# Reshaping a nanobody against a DUF7344 protein

The binder covers a mostly helical surface of a DUF7344 domain-containing protein from Natrialbaceae, where aromatic and aliphatic side chains lie among charged ones. All structures and binding effects here are predictions from computer-built interfaces, not measurements.

The target, possibly one domain of the protein: MVNTYSRTGSYPIVEDGSGSTFDRLFTVLADQRRRYVLYYLQMTPRDVVQYDQLVTKVAEWETESDTPPTEDHLEEIELALQHHHLPRLEDYGMIDYDPRTKTIRYCDDISKQEWLEQAKTEEIGHNELQG

The starting nanobody: QVQLQESGGGLVQPGGSLRLSCAASGLISSFYLMSWYRQAPGKERELVATTMSAISGTQYADSVKGRFTISRDNAKNTVSLQMNSLKPEDTAVYYCNLKEVYEDVIYSYWGQGTQVTVSS

Folding the sequences together gives this model.
């Protein structure tokens, strides 16, 4: 049961000790690029993914399927991941990023979310095409 | 700046049905979560049902599964709660809640509540 008693229209979420996991997931799902990161992590058969492979896959999903990603687009994704999305996902405890090895490990908590699986199916279809 | 307008509460006999509605205005994002909470006298507010605006997803409290159905109309930014097979234990003030994310911060808004009374 979620129990919420602090409410403001302009303030950050105030936790009451029971609602944080869903609210964290909701915040993460609000950004499409961040959703693509989570989809890729969920789809990979291992817990650990290589940063460069993640960048490539995100770029492919953001680009029309018959057009290769541009170098400028790849660079923009790398900057956004390094400075915004990966730090945010780490702060929420959803991933560990090791910049020395350029590897990302995801936490089991995100792999269990029905919301994430439903979002993936709607947004990138039945992902068997990536296969 | 976000305003929520609830409607549909009332008095109903056990086994009856009600449909609550909540319309949102003043949104600054197209990505938001709408939920119904309820609070009975002397009890803490509890989540009843929730849905997201941009992607499929619903959740229900165990006590209402199979009896209540949340649905949304994204064109009107409206969420409804169909409540069937009502029980005296469902008596509460029902609140609409909307959460939206702007610049990675969640903003939470509440309606004023609508009374649902299930009594003979």
């Amino acid at each position: 049961m979620v129990n919420t008693y602090s409410r403001t229209g302009s303030y950050p979420i105030v936790e009451d000790g029971s609602g944080s996991t869903f609210d964290r997931l909701f915040t993460v799902l609000a950004d499409q690029r961040r959703r693509y990161v989570l989809y890729y992590l969920q789809m990979t058969p291992r817990d650990v993914v290589q940063y460069d492979q993640l960048v490539t896959k995100v770029a492919e999903w953001e680009t029309e399927s018959d057009t290769p990603p541009t170098e400028d687009h790849l660079e923009e994704i790398e900057l956004a991941l390094q400075h915004h999305h990966l730090p945010r996902l780490e702060d929420y405890g959803m991933i560990d990023y090791d910049p020395r090895t350029k590897t990302i490990r995801y936490c089991d908590d995100i792999s269990k979310q029905e919301w994430l699986e439903q979002a993936k199916t709607e947004e990138i279809g039945h992902n068997e095409l990536q296969g | 700046q976000v305003q929520l307008q609830e409607s549909g509460g009332g008095l109903v006999q056990p086994g009856g049905s009600l449909r609550l509605s909540c319309a949102a205005s003043g949104l600054i994002s197209s990505f938001y979560l709408m939920s119904w909470y309820r609070q009975a006298p002397g009890k803490e507010r509890e989540l009843v049902a929730t849905t997201m605006s941009a992607i499929s997803g619903t959740q229900y409290a165990d006590s209402v599964k199979g009896r209540f159905t949340i649905s949304r109309d994204n064109a009107k930014n409206t969420v409804s709660l169909q409540m069937n097979s009502l029980k005296p234990e469902d008596t509460a003030v029902y609140y609409c809640n909307l959460k939206e994310v702007y610049e990675d911060v969640i903003y939470s808004y509440w309606g004023q509540g609508t009374q649902v009374t299930v009594s003979s």

Numbering is sequential along each chain, not by an antibody scheme. Every swap is in the binder and is made on the running best.

## G to S at 57, Y to W at 109

With G to S at position 57 and Y to W at position 109, the candidate is predicted to bind as tightly as the start. S57 in CDR2 rests on the target's W115, which glycine only grazed, and W109 in CDR3 newly reaches the target's P12. Neither swap is kept.

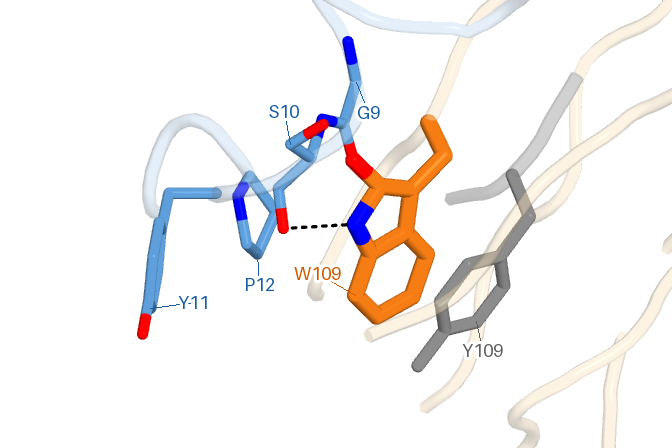
Y to W at position 109 near the target's S10, Y11 and P12, with the old side chain gray, the new one orange and the target blue. In every panel, a dashed line is a polar contact in that particular model; the text goes by what most predictions agree on, which may be fewer bonds.

## S to D at 30, V to I at 105

After S to D at position 30 and V to I at position 105, the binder likely binds as before. Position 30 in CDR1 stays clear of the target, while the longer I105 in CDR3 reaches the target's N3 and Y5. The start remains the running best.

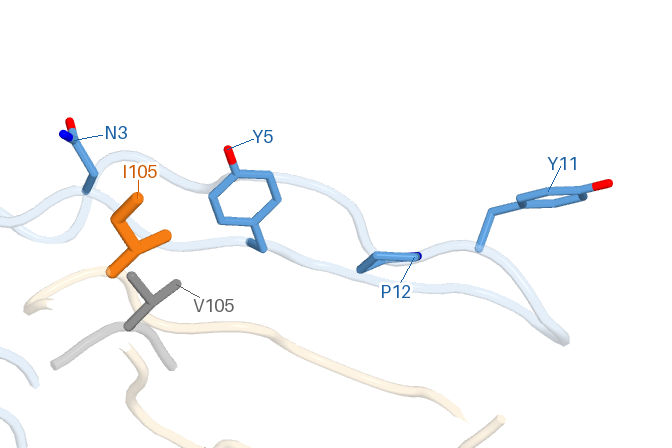
V to I at position 105 near the target's N3, Y5 and P12.

## I to Q at 106

For I to Q at position 106, the predicted outcome is a gain of affinity. This CDR3 isoleucine lay against the target's D23 and F26. Glutamine keeps F26, touches T4 and hydrogen-bonds to T27, while its backbone pairs with the target's N3 and Y5. The amide probably suits this polar edge better than a hydrocarbon does. The swap is carried forward.

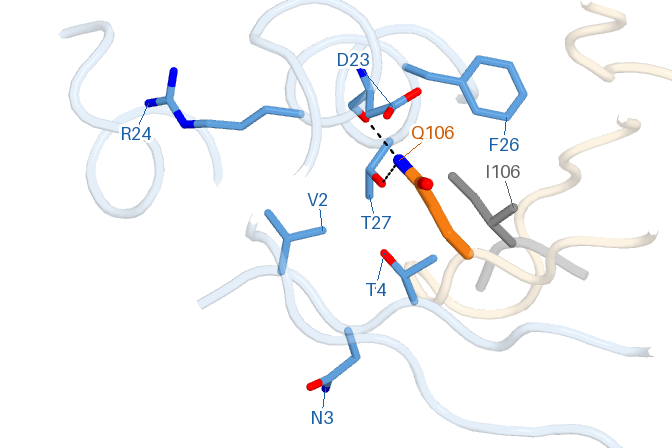
I to Q at position 106 among the target's N3, D23, F26 and T27.

## F to R at 31, Q to W at 59

Swapping F to R at position 31 and Q to W at position 59 renders the binder far less potent in the prediction, with no reliable pose. F31 lay on the target's F26, L29 and A30, and Q59 in CDR2 on its F22. A charge on that greasy patch is a plausible cause, but so is the bulkier tryptophan. Both are dropped.

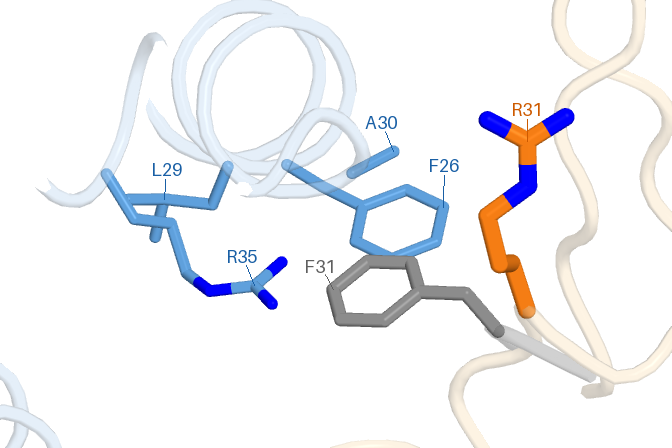
F to R at position 31 beside the target's F26, L29, A30 and R35.

## V to P at 105, Y to F at 107

Combining V to P at position 105 with Y to F at position 107 is likely a large setback. V105 touched the target's Y5, and Y107 its Y5, R7 and P12; now the binder cannot be confidently placed. Proline may distort CDR3, though the lost hydroxyl could also matter. Neither is kept.

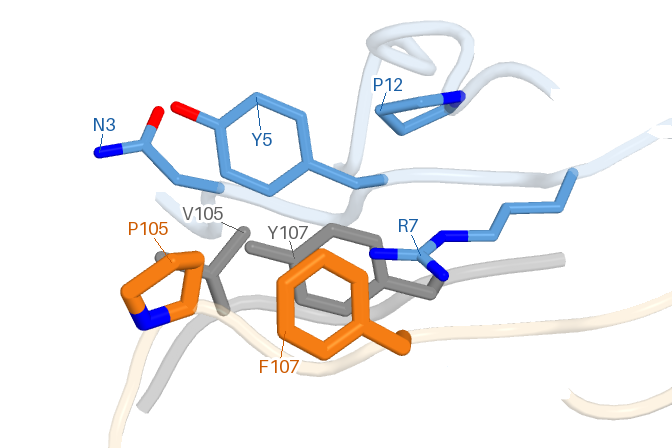
V to P at position 105 and Y to F at position 107 near the target's Y5, R7 and P12.

## D to L at 104

Here D to L at position 104 is evaluated, giving a binder predicted to be looser, with an uncertain pose. D104 in CDR3 formed salt bridges with the target's R34 and R88. Leucine cannot pair with those charges, which probably explains the loss. Aspartate stays.

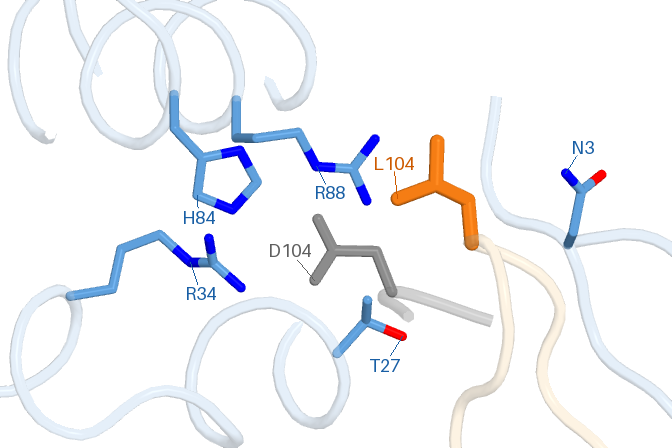
D to L at position 104, laid onto the earlier pose, near the target's R34, H84 and R88.

## L to M at 33

After L to M at position 33, affinity is likely unchanged. Methionine keeps this CDR1 position on the target's F22 and F26 and adds D23. Either hydrophobic chain seems to serve, and leucine is retained.

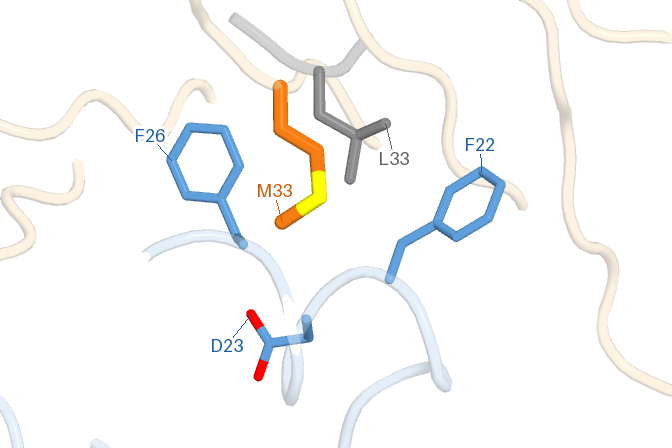
L to M at position 33 against the target's F22, D23 and F26.

## D to A at 104, S to A at 108

For D to A at position 104 with S to A at position 108, the prediction is a large loss of affinity and no dependable pose. Alanine, like leucine, cannot form D104's salt bridges. S108 paired through its backbone with the target's Y5 and R7, and its share of the loss is unclear. Both swaps are discarded.

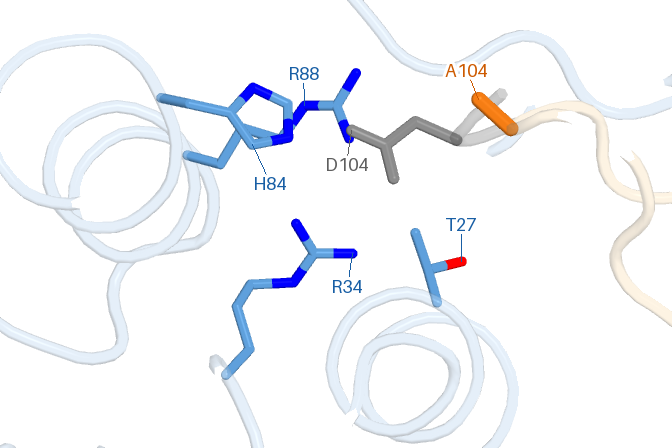
D to A at position 104 near the target's R34, H84 and R88.

## Y to F at 109

Y to F at position 109 leaves the modelled potency about the same. The ring loses the target's R7, the pose shifts, and binder residues V105 and Q106 lose contacts with the target's N-terminal stretch. These contacts appear dispensable, but the running best stands.

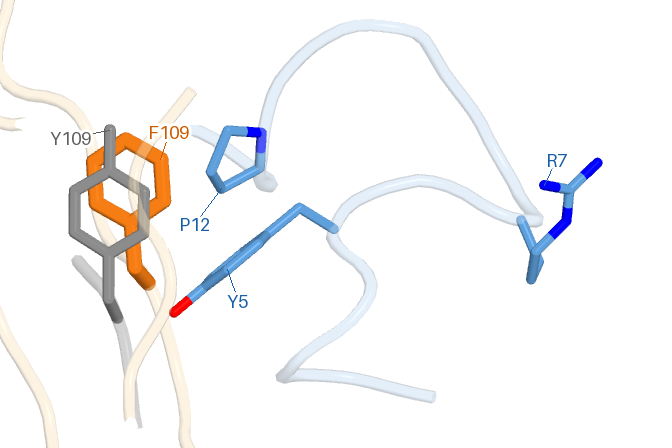
Y to F at position 109 near the target's Y5, R7 and P12.

## F to I at 31, E to D at 103

The pairing of F to I at position 31 and E to D at position 103 is likely a setback. Isoleucine keeps the target's A30 but loses F26 and L29, while position 103 makes no lasting contact either way. The missing ring is the likelier cause, though it is not isolated. Both are dropped.

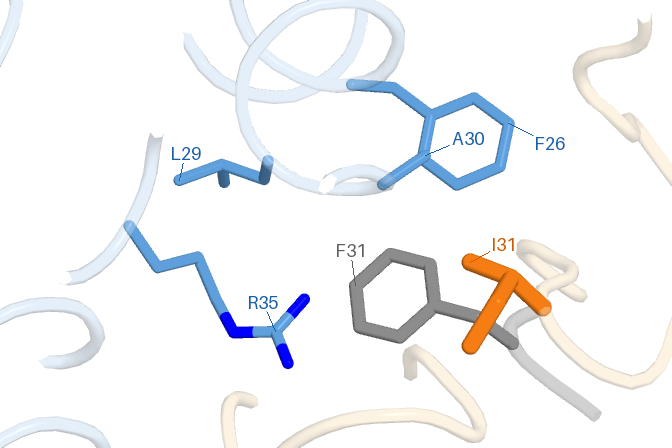
F to I at position 31 beside the target's F26, L29 and A30.

## A to W at 54, G to L at 57

With A to W at position 54 and G to L at position 57, the candidate is a tighter predicted binder. Neither small CDR2 residue held the target. In a shifted pose, W54 lies against the target's R35, A119 and E123, and L57 against its F22, L25 and W115. Covering this unused surface probably helps, though the credit cannot be divided. Both are carried forward.

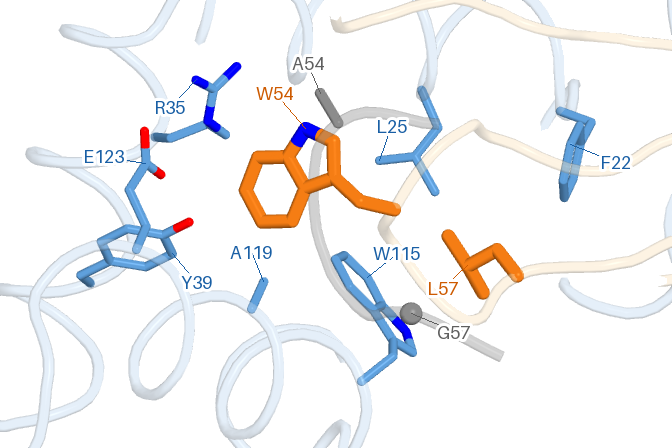
A to W at position 54 and G to L at position 57 among the target's F22, L25, R35, W115, A119 and E123.

## T to I at 50, Q to H at 106

After T to I at position 50 and Q to H at position 106, the binder likely binds far more loosely, and no trustworthy pose emerges. T50 in CDR2 touched the target's F22, and Q106 by now hydrogen-bonded to its D23 and T27. Histidine may miss those bonds, or isoleucine may crowd F22. Neither is kept.

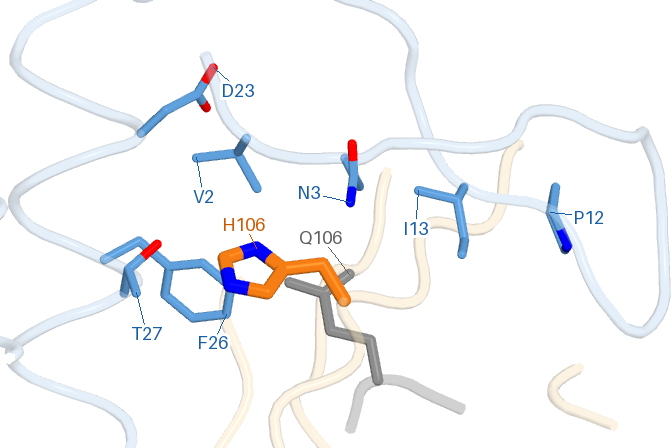
Q to H at position 106 near the target's D23, F26 and T27.

## Y to F at 32, Y to L at 107

For Y to F at position 32 and Y to L at position 107, the predicted outcome is a loss of affinity. Position 32 still only brushes the target's F26, and 107 has no firm contact before or after, so local contacts do not explain it. Elsewhere, the binder's W54 loses the target's A119 and E123. Both swaps are dropped.

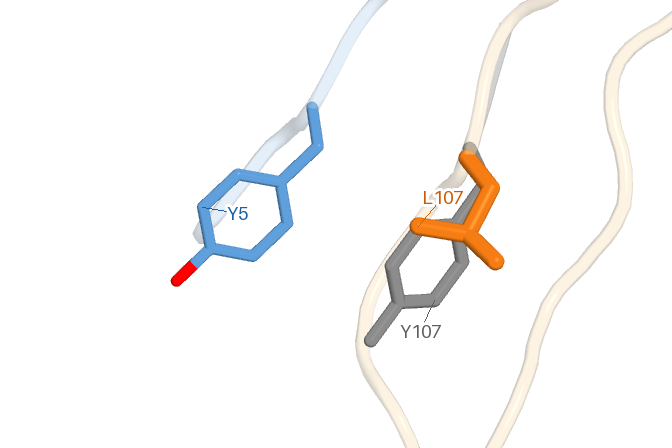
Y to L at position 107 near the target's Y5, with the old binder laid onto the new pose.

## S to F at 56, Y to V at 107

Swapping S to F at position 56 and Y to V at position 107 renders the binder more potent in the prediction. S56 only skimmed the target's W115 and Q118. F56 lies against Q118 and, like its neighbor W54, gains a backbone hydrogen bond to it, while V107 reaches the target's R7. Either swap could be responsible, and both are carried forward.

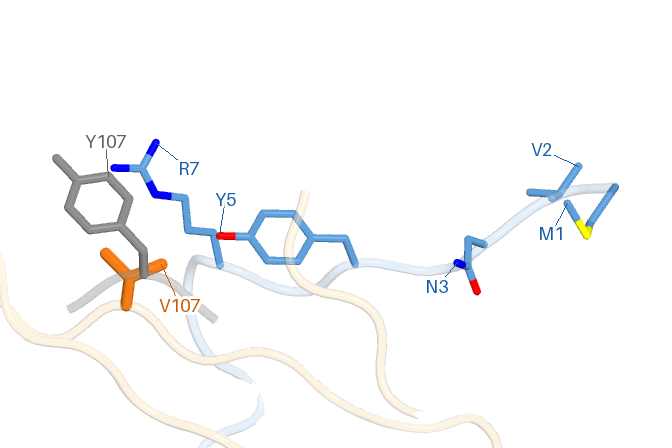
Y to V at position 107 near the target's N3, Y5 and R7.

## F to W at 31, S to Y at 108

Introducing F to W at position 31 and S to Y at position 108 is likely a large setback. W31 keeps the target's F26, L29 and A30, adds R35 and hydrogen-bonds to F26's backbone, while Y108 loses serine's faint contacts. However, the pose shifts, and the binder's W54 loses the target's R35 and Q118. The added bulk may displace CDR2. Neither swap is kept.

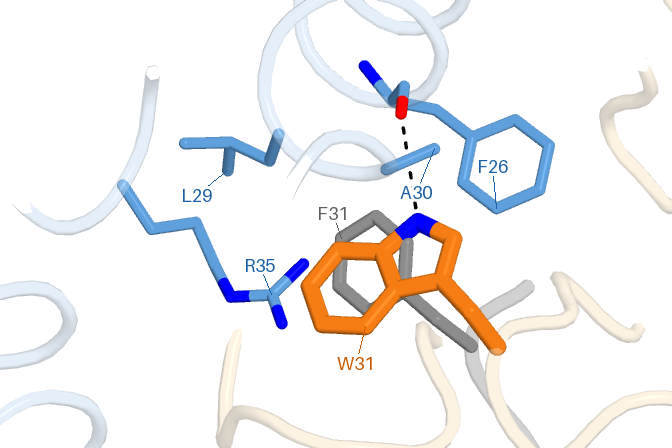
F to W at position 31 beside the target's F26, L29, A30 and R35.

## What this target wants

The best design carries W54, F56, L57, Q106 and V107. It is predicted to bind far better than the start, with moderate confidence in its interface.

Its sequence: QVQLQESGGGLVQPGGSLRLSCAASGLISSFYLMSWYRQAPGKERELVATTMSWIFLTQYADSVKGRFTISRDNAKNTVSLQMNSLKPEDTAVYYCNLKEVYEDVQVSYWGQGTQVTVSS

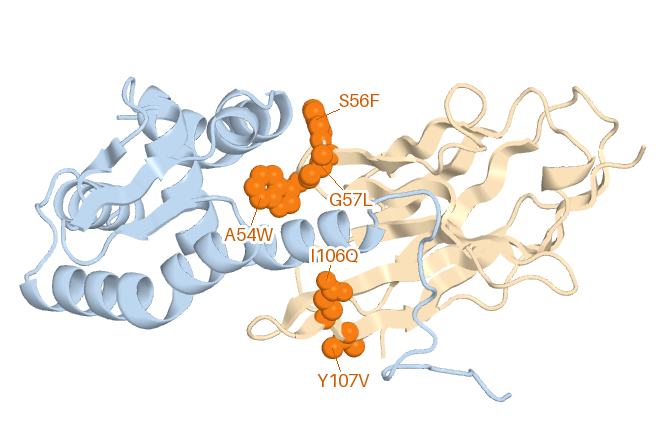
The final complex, with the target pale blue, the binder pale orange and side chains that differ from the start as orange spheres.

The predictions favor hydrophobic cover for the target's F22, L25, F26, L29 and W115, supplied by the binder's F31, L33 (or methionine), M52, I55 and L57. They also favor aromatics at positions 54 and 56, along the target's Q118 to E123, though each arrives with a partner swap.

At the polar edge, they favor aspartate at position 104 for the target's R34 and R88, and glutamine at 106 for its D23 and T27. The binder's K99 also pairs with D23.

They argue against a nonpolar residue at 104 and, less firmly because those swaps come in pairs, against replacing F31 or placing proline at 105 or histidine at 106. Extra contacts alone, particularly with the target's N-terminal stretch, do not reliably improve predicted binding.